Interviewer: The target is an acyl-CoA thioesterase from Halobacteriales: MDGYRFTETIPLRLRDIDQMDHVNNAVYATFLEQARTAYFRDVVDKPLNSVGMVIADLNVEFERAITLDAGEVVVGARVPELGTSSIPMEYAIHAAGDRAATGSTTMVHVDREAGTAKSLPDEWRKTITSFESLES

The starting minibinder is: DDDADVVFRLRLTRVSDGNRYEIVRTIDRDGEVRASLPDDYANGFDADEVQQLLDLFLPQVALLQ

Predicted starting complex, target first:
């Protein structure tokens, strides 16, 4: 998948399909979540829930309906840059070889007790910077 | 300084018809979480779909309070 070093393949399930024989639009966000979780598991080698991260925004552009006969989706996930406290991520969802949607999220590292943003863990910044080849 | 802080933004676009939906959740100066609901909410996206998306993020909004 062009522009994405990391991809996650997610099998489609009958429960994902609405009465119009298409993947329900809300399920697209769950594909993003699964890819995001896998990214941190496989790229960062740390569970995403090991730190207090919250989603500050979610954007999804729906381009094509996905039907059950596609069998699976392939989700590319990437971090185009890092903030002091934030991890923006970009996504592409492909089904049957065609791009069906794009999306983005921004996660913010927060101090759960204070409810305020705090700097990303140094290991996360280092690992993501290396994997995504940020700042050559 | 008395203005509400944005705590979460959801934006959906359907490319085939250009329909858009956006909701913003904020915390006001009293700590109350509020949501904006655009007029075309019912016209652009199924209300159950939007509610399912919002439910995915409810625990994360609580962390920001």
């Amino acid at each position: 998948m062009d522009g994405y070093r990391f991809t996650e393949t997610i099998p489609l399930r009958l429960r994902d399909i609405d009465q119009m024989d298409h993947v329900n639009n809300a399920v697209y966000a769950t594909f993003l979540e699964q890819a995001r979780t896998a990214y941190f598991r496989d790229v960062v080698d740390k569970p995403l829930n090991s730190v207090g991260m919250v989603i500050a925004d979610l954007n999804v552009e729906f381009e094509r309906a996905i039907t059950l006969d596609a069998g699976e989706v392939v989700v590319g996930a990437r971090v185009p840059e890092l903030g002091t406290s934030s991890i923006p991520m970009e996504y592409a969802i492909h089904a049957a070889g065609d791009r069906a949607a794009t999306g983005s999220t921004t996660m913010v590292h927060v101090d759960r007790e204070a409810g305020t943003a705090k700097s990303l863990p140094d290991e996360w910044r280092k690992t993501i910077t290396s994997f995504e080849s940020l700042e050559s | 300084d008395d203005d509400a802080d944005v705590v979460f933004r959801l934006r959906l676009t359907r490319v085939s018809d250009g329909n858009r939906y956006e909701i913003v959740r904020t915390i006001d100066r009293d700590g109350e979480v509020r949501a904006s609901l655009p007029d075309d909410y019912a016209n652009g996206f199924d209300a159950d779909e939007v509610q399912q998306l919002l439910d995915l993020f409810l625990p994360q909004v609580a962390l920001l309070q």

Designer: All structures and binding effects here are computed rather than measured.

Interviewer: The first trial is F8E. Is predicted binding improved or set back?

Designer: Set back. Phe8, on the binder's first strand, rests against target Ile55, Asp57 and Leu58, and the variant has no reliable placement. Glutamate probably suits the nonpolar residues poorly and may repel the aspartate.

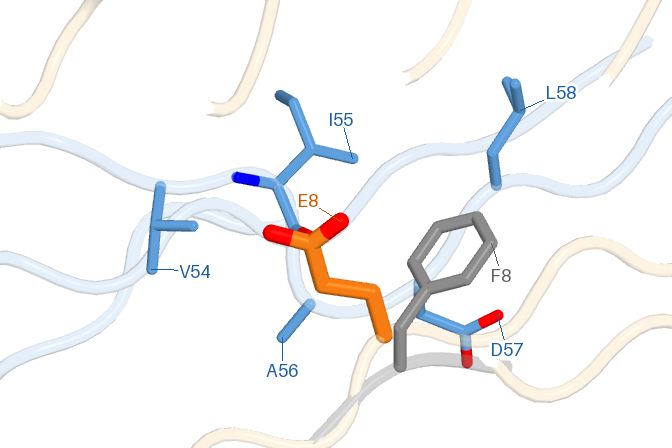
F8E, with the old side chain gray, the new one orange, and target residues including Ile55, Asp57 and Leu58 blue. In every panel, a dashed line is a polar contact in that particular model; only those that persist from model to model count as bonds in the text.

Interviewer: Would R9G make binding weaker or stronger?

Designer: Much stronger, the prediction says, so this becomes the parent sequence. Glycine keeps arginine's backbone hydrogen bonds to target Ala56 and Leu58, while binder Val15 loses its packing against target Phe62 and Glu63. These contacts don't explain the gain.

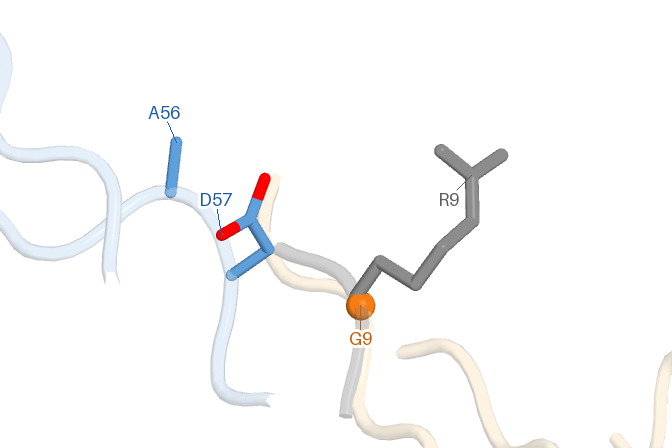
R9G beside target Ala56 and Asp57.

Interviewer: With Q60Y as the only change, would binding stay the same?

Designer: No, it is predicted to fall sharply, with no dependable bound arrangement. Gln60, on the binder's second helix, touches target Val54 and Ile55 and hydrogen-bonds to the latter's backbone. A bulky ring probably cannot reproduce that amide's bond.

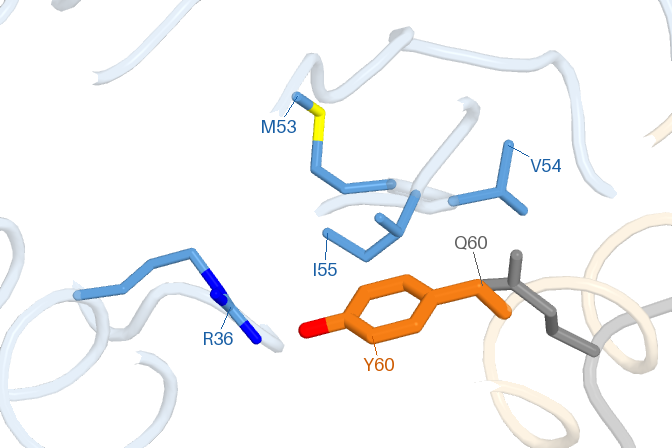
Q60Y laid onto the earlier pose, near target Arg36, Val54 and Ile55.

Interviewer: Does L12T bind less well than the parent sequence?

Designer: Yes, far less well in the prediction, and its placement is uncertain. Leu12 on the binder's first strand lies against target Val60 and Phe62. Shorter, more polar threonine likely covers that hydrophobic patch poorly.

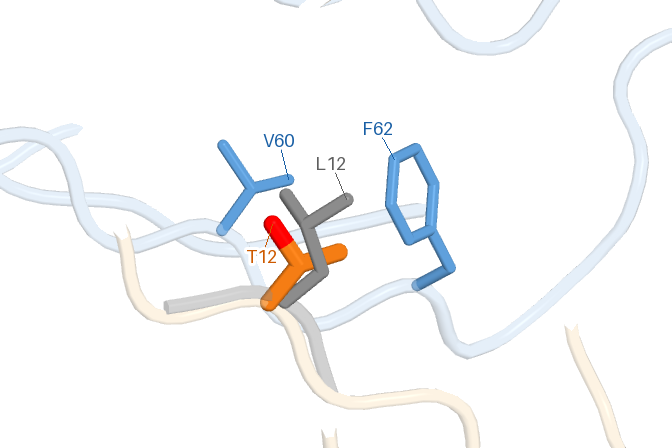
L12T beside target Val60 and Phe62.

Interviewer: Is this a worse binder after G9Y?

Designer: Yes, it is predicted to be much worse. Binder Gly9 bonds to the backbone of target Ala56 and Leu58, whereas the variant finds no convincing fit. Tyrosine has the same backbone groups, so those bonds alone don't explain it.

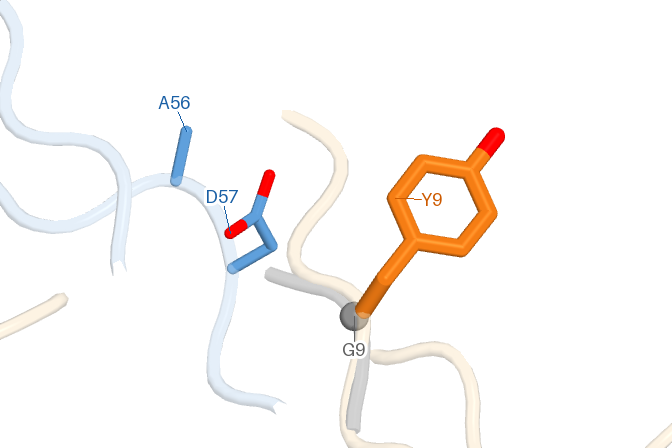
G9Y beside target Ala56 and Asp57.

Interviewer: Would you expect R14A, L53R and L63F together to loosen the hold?

Designer: Yes, I'd expect it to loosen greatly, and no clear pose emerges. Beforehand, binder Arg14 grazes target Asn25 and Phe62, binder Leu53 meets target Ala26, and binder Leu63 has no steady contact. A charge against that alanine may be costly, but the changes aren't separated.

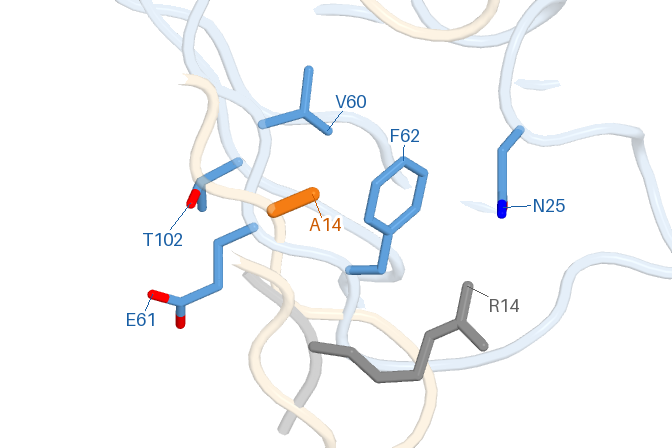
R14A laid onto the earlier pose, near target Asn25 and Phe62.

Interviewer: Is V15R with L53E an improvement or a regression?

Designer: A large predicted regression, without a trustworthy pose. In the parent sequence, Val15 only brushes target Glu61 and Phe62. Binder Leu53 again gives way to a charge beside target Ala26, a plausible cause, though V15R may contribute.

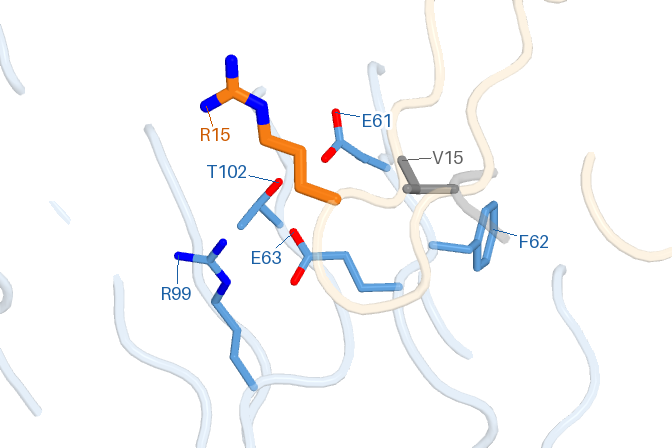
V15R laid onto the earlier pose, near target Glu61, Phe62 and Glu63.

Interviewer: Would G9R with L53V bind more weakly or more strongly?

Designer: Far more weakly, by prediction, with its position unresolved. Arginine returns to the strand pairing with target Ala56 and Leu58, undoing the earlier favorable change, and valine may be too short to reach target Ala26. Either could matter.

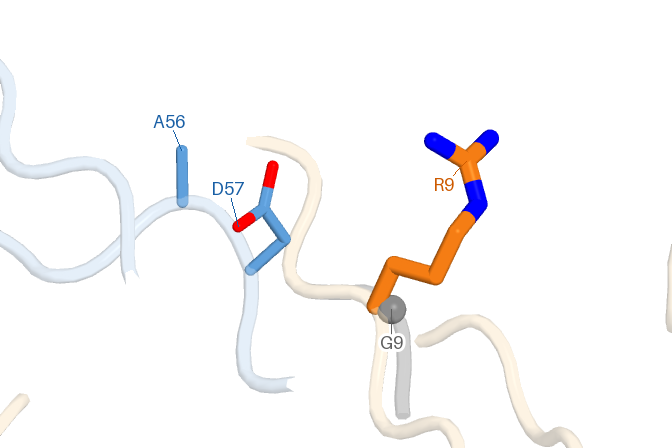
G9R beside target Ala56 and Asp57.

Interviewer: If R20Y were the only difference, would binding remain the same?

Designer: No, computed binding drops steeply, and the binder has no settled placement. Arg20, on its second strand, forms a salt bridge with target Glu61. Neutral tyrosine cannot supply that charge pairing, which likely explains the loss.

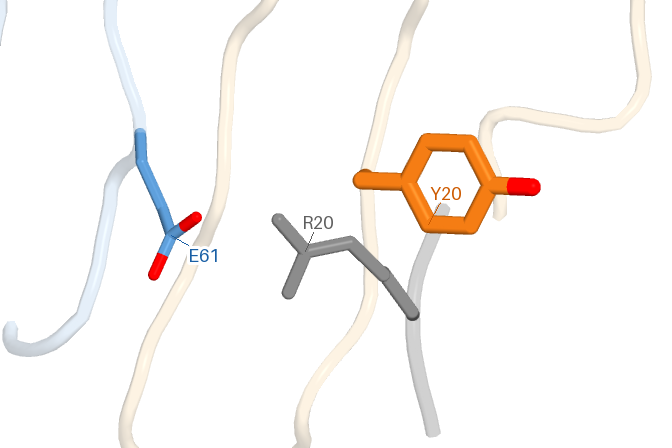
R20Y laid onto the earlier pose, near target Glu61.

Interviewer: Does L53I bind less well?

Designer: No, it is predicted to bind better and becomes the parent sequence. Both side chains sit against Ala26 on a target helix. Isoleucine stays hydrophobic but branches closer to the backbone, which may fit this spot more snugly.

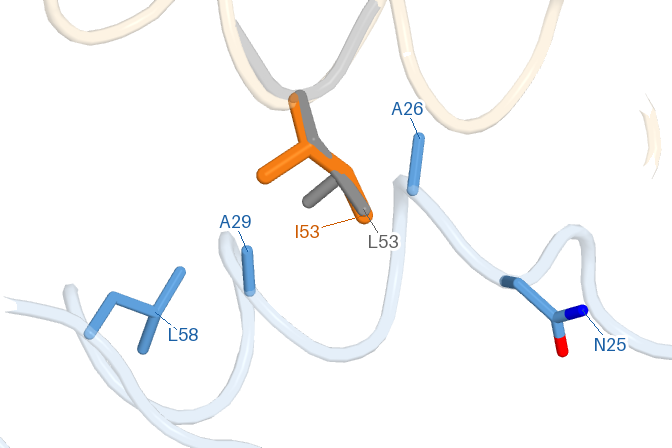
L53I near target Asn25, Ala26, Ala29 and Leu58.

Interviewer: Is the binder worse after F8I, I53L and L56D?

Designer: Yes, far worse as modelled, with no credible pose. It loses the aromatic ring lying across target Ile55 through Leu58, reverses the favorable isoleucine change, and puts a charge where binder Leu56 skims target Ala29 and Thr30. Their separate costs are unknown.

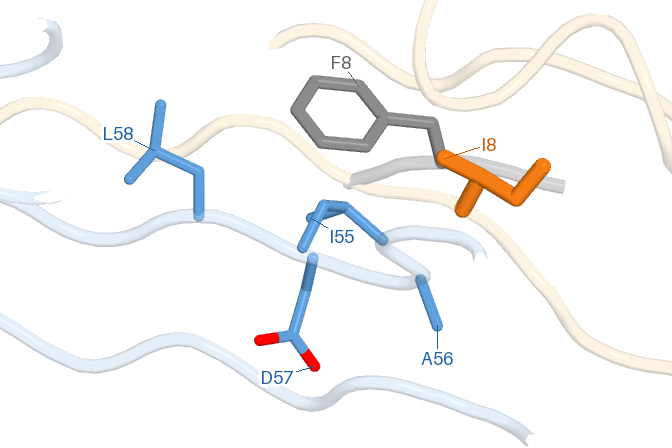
F8I beside target Ile55, Ala56, Asp57 and Leu58.

Interviewer: Would you expect F45Y, F57V and L64F to loosen the hold?

Designer: No, the predicted hold is about the same, and the parent sequence stays. Binder Tyr45 has only a slight touch on target Phe62, binder Val57 keeps target Ile55 but loses Leu58, and binder Phe64 loses target Val54. Meanwhile, binder Leu56 gains target Ala29, and binder Gln60 hydrogen-bonds to target Arg36, now using its own backbone to bond with target Ile55. Gains may offset losses.

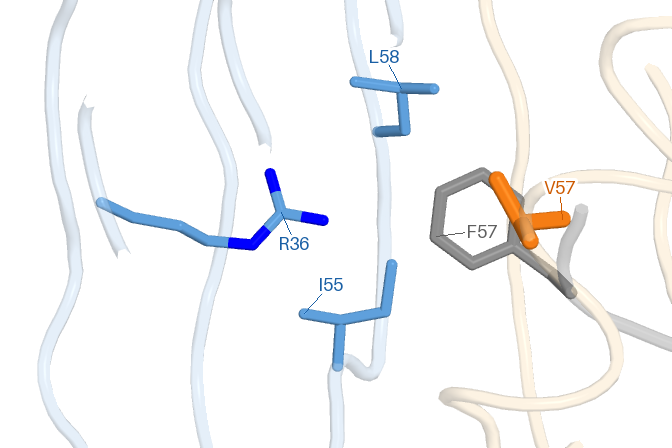
F57V near target Arg36, Ile55 and Leu58.

Interviewer: Is G9R alone an improvement or a regression?

Designer: A large regression in predicted binding. The backbone bonds to target Ala56 and Leu58 persist. Binder Val15 regains target Phe62 and Glu63, and binder Leu56 meets target Thr30, but binder Gln60 loses its bond to target Ile55. That suggests a less favorable seating.

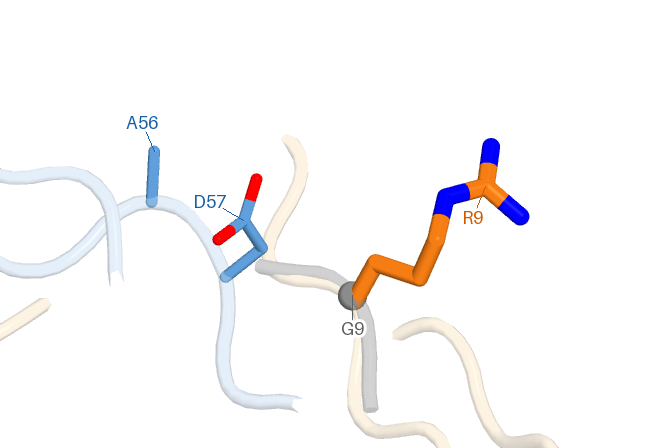
G9R beside target Ala56 and Asp57.

Interviewer: Would G9R with S36V bind more weakly or more strongly?

Designer: More strongly, the prediction says, and both changes enter the parent sequence. Binder Arg9 keeps the same backbone bonds, and binder loop position 36 has no steady target contact before or after. Only S36V distinguishes this from the previous trial, so it makes the difference alongside arginine, though the contacts don't reveal how.

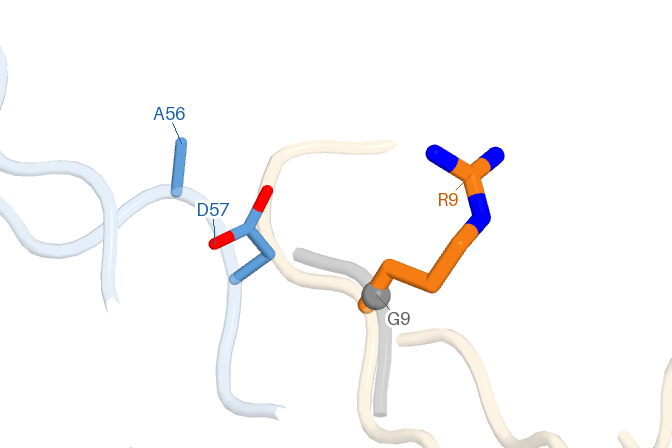
G9R beside target Ala56 and Asp57.

Interviewer: With only L10V, would binding remain the same?

Designer: No, it is predicted to decrease. Either residue on the binder's first strand touches target Leu58, but shorter valine probably fills the space less well. Binder Val15 gains packing with target Glu61 and a backbone bond to target Phe62, apparently without compensating.

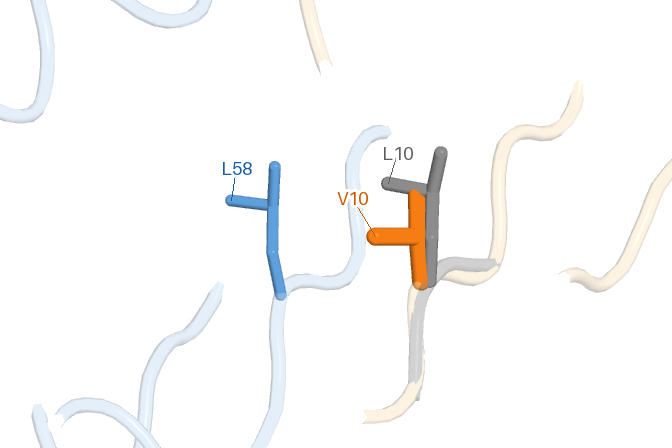
L10V beside target Leu58.

Interviewer: Does the variant with I23L, Q51E and L58Q bind less well?

Designer: No, predicted binding improves, and all three carry forward. Binder position 23 is on the second strand, and 51 and 58 are on the second helix. None steadily touches the target before or after. Binder Leu56 gains contact with target Thr30, suggesting an indirect effect that can't be assigned to one change.

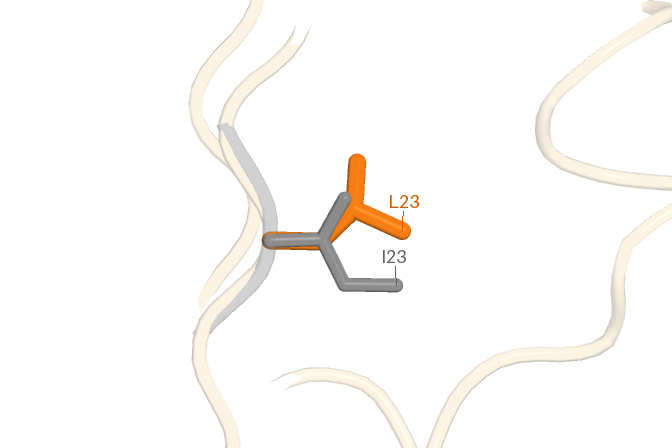
I23L, with no target residue close enough to draw.

Interviewer: Is this parent sequence a worse binder after Q60Y?

Designer: Yes, it is predicted to be worse. Tyrosine still lies against target Val54 and Ile55, but the hydrogen bond to the Ile55 backbone disappears. That supports the idea that glutamine contributes more than packing.

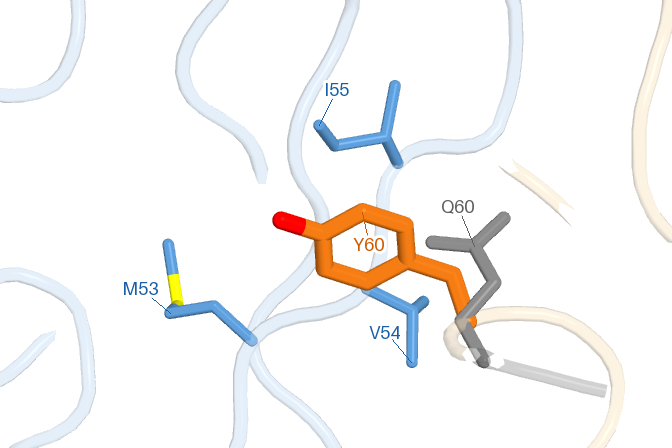
Q60Y beside target Met53, Val54 and Ile55.

Interviewer: Would you expect Q60Y with A62R to loosen the hold?

Designer: Yes, the modelled hold loosens. Binder Tyr60 keeps its packing against target Ile55 but loses the backbone bond and target Val54. Binder position 62 makes no steady contact as either residue, so arginine offers no evident replacement.

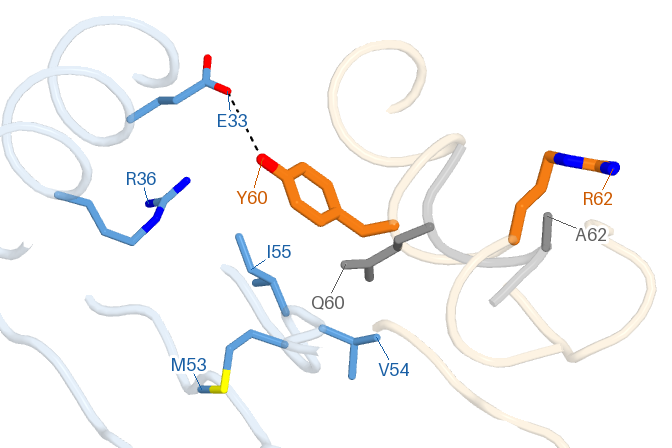
Q60Y and A62R, with target Glu33, Arg36, Val54 and Ile55.

Interviewer: Which design is best overall?

Designer: The one carrying I23L, S36V, Q51E, L53I and L58Q, with its original Arg9 restored. It has a confidently modelled interface and is predicted to bind far better than the start: DDDADVVFRLRLTRVSDGNRYELVRTIDRDGEVRAVLPDDYANGFDADEVEQILDLFQPQVALLQ

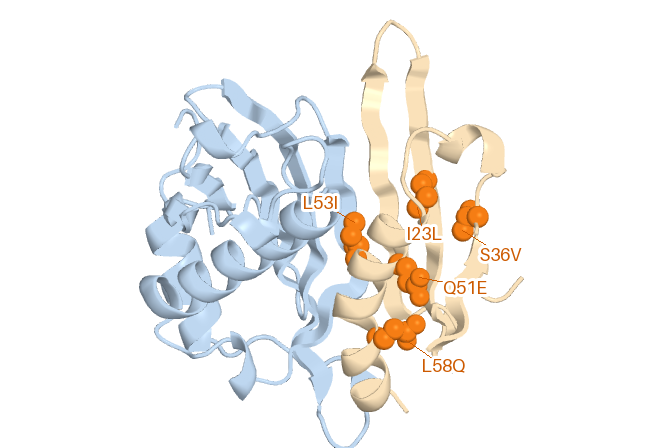
The final complex, with the target pale blue, the binder pale orange, and side chains that differ from the start as orange spheres.

Interviewer: What does this target want from a binder?

Designer: The predictions favor a strand whose backbone, at binder positions 9, 11 and 13, pairs with target Ala56, Leu58, Val60 and Phe62. Large hydrophobic side chains, binder Phe8, Leu10 and Leu12, cover that target strand, while binder Arg20 appears to supply a useful charge opposite target Glu61. On the binder's helix, they favor isoleucine at 53 against target Ala26 and Ala29, and glutamine at 60 to bond with the backbone of target Ile55.

They disfavor smaller or polar replacements for those strand hydrophobes, tyrosine at binder positions 9, 20 or 60, and possibly a charge at 53, which appears only alongside other changes. Position 9 depends on context: glycine is favored with binder Ser36, while arginine does well with Val36, so residues outside the interface deserve attention too.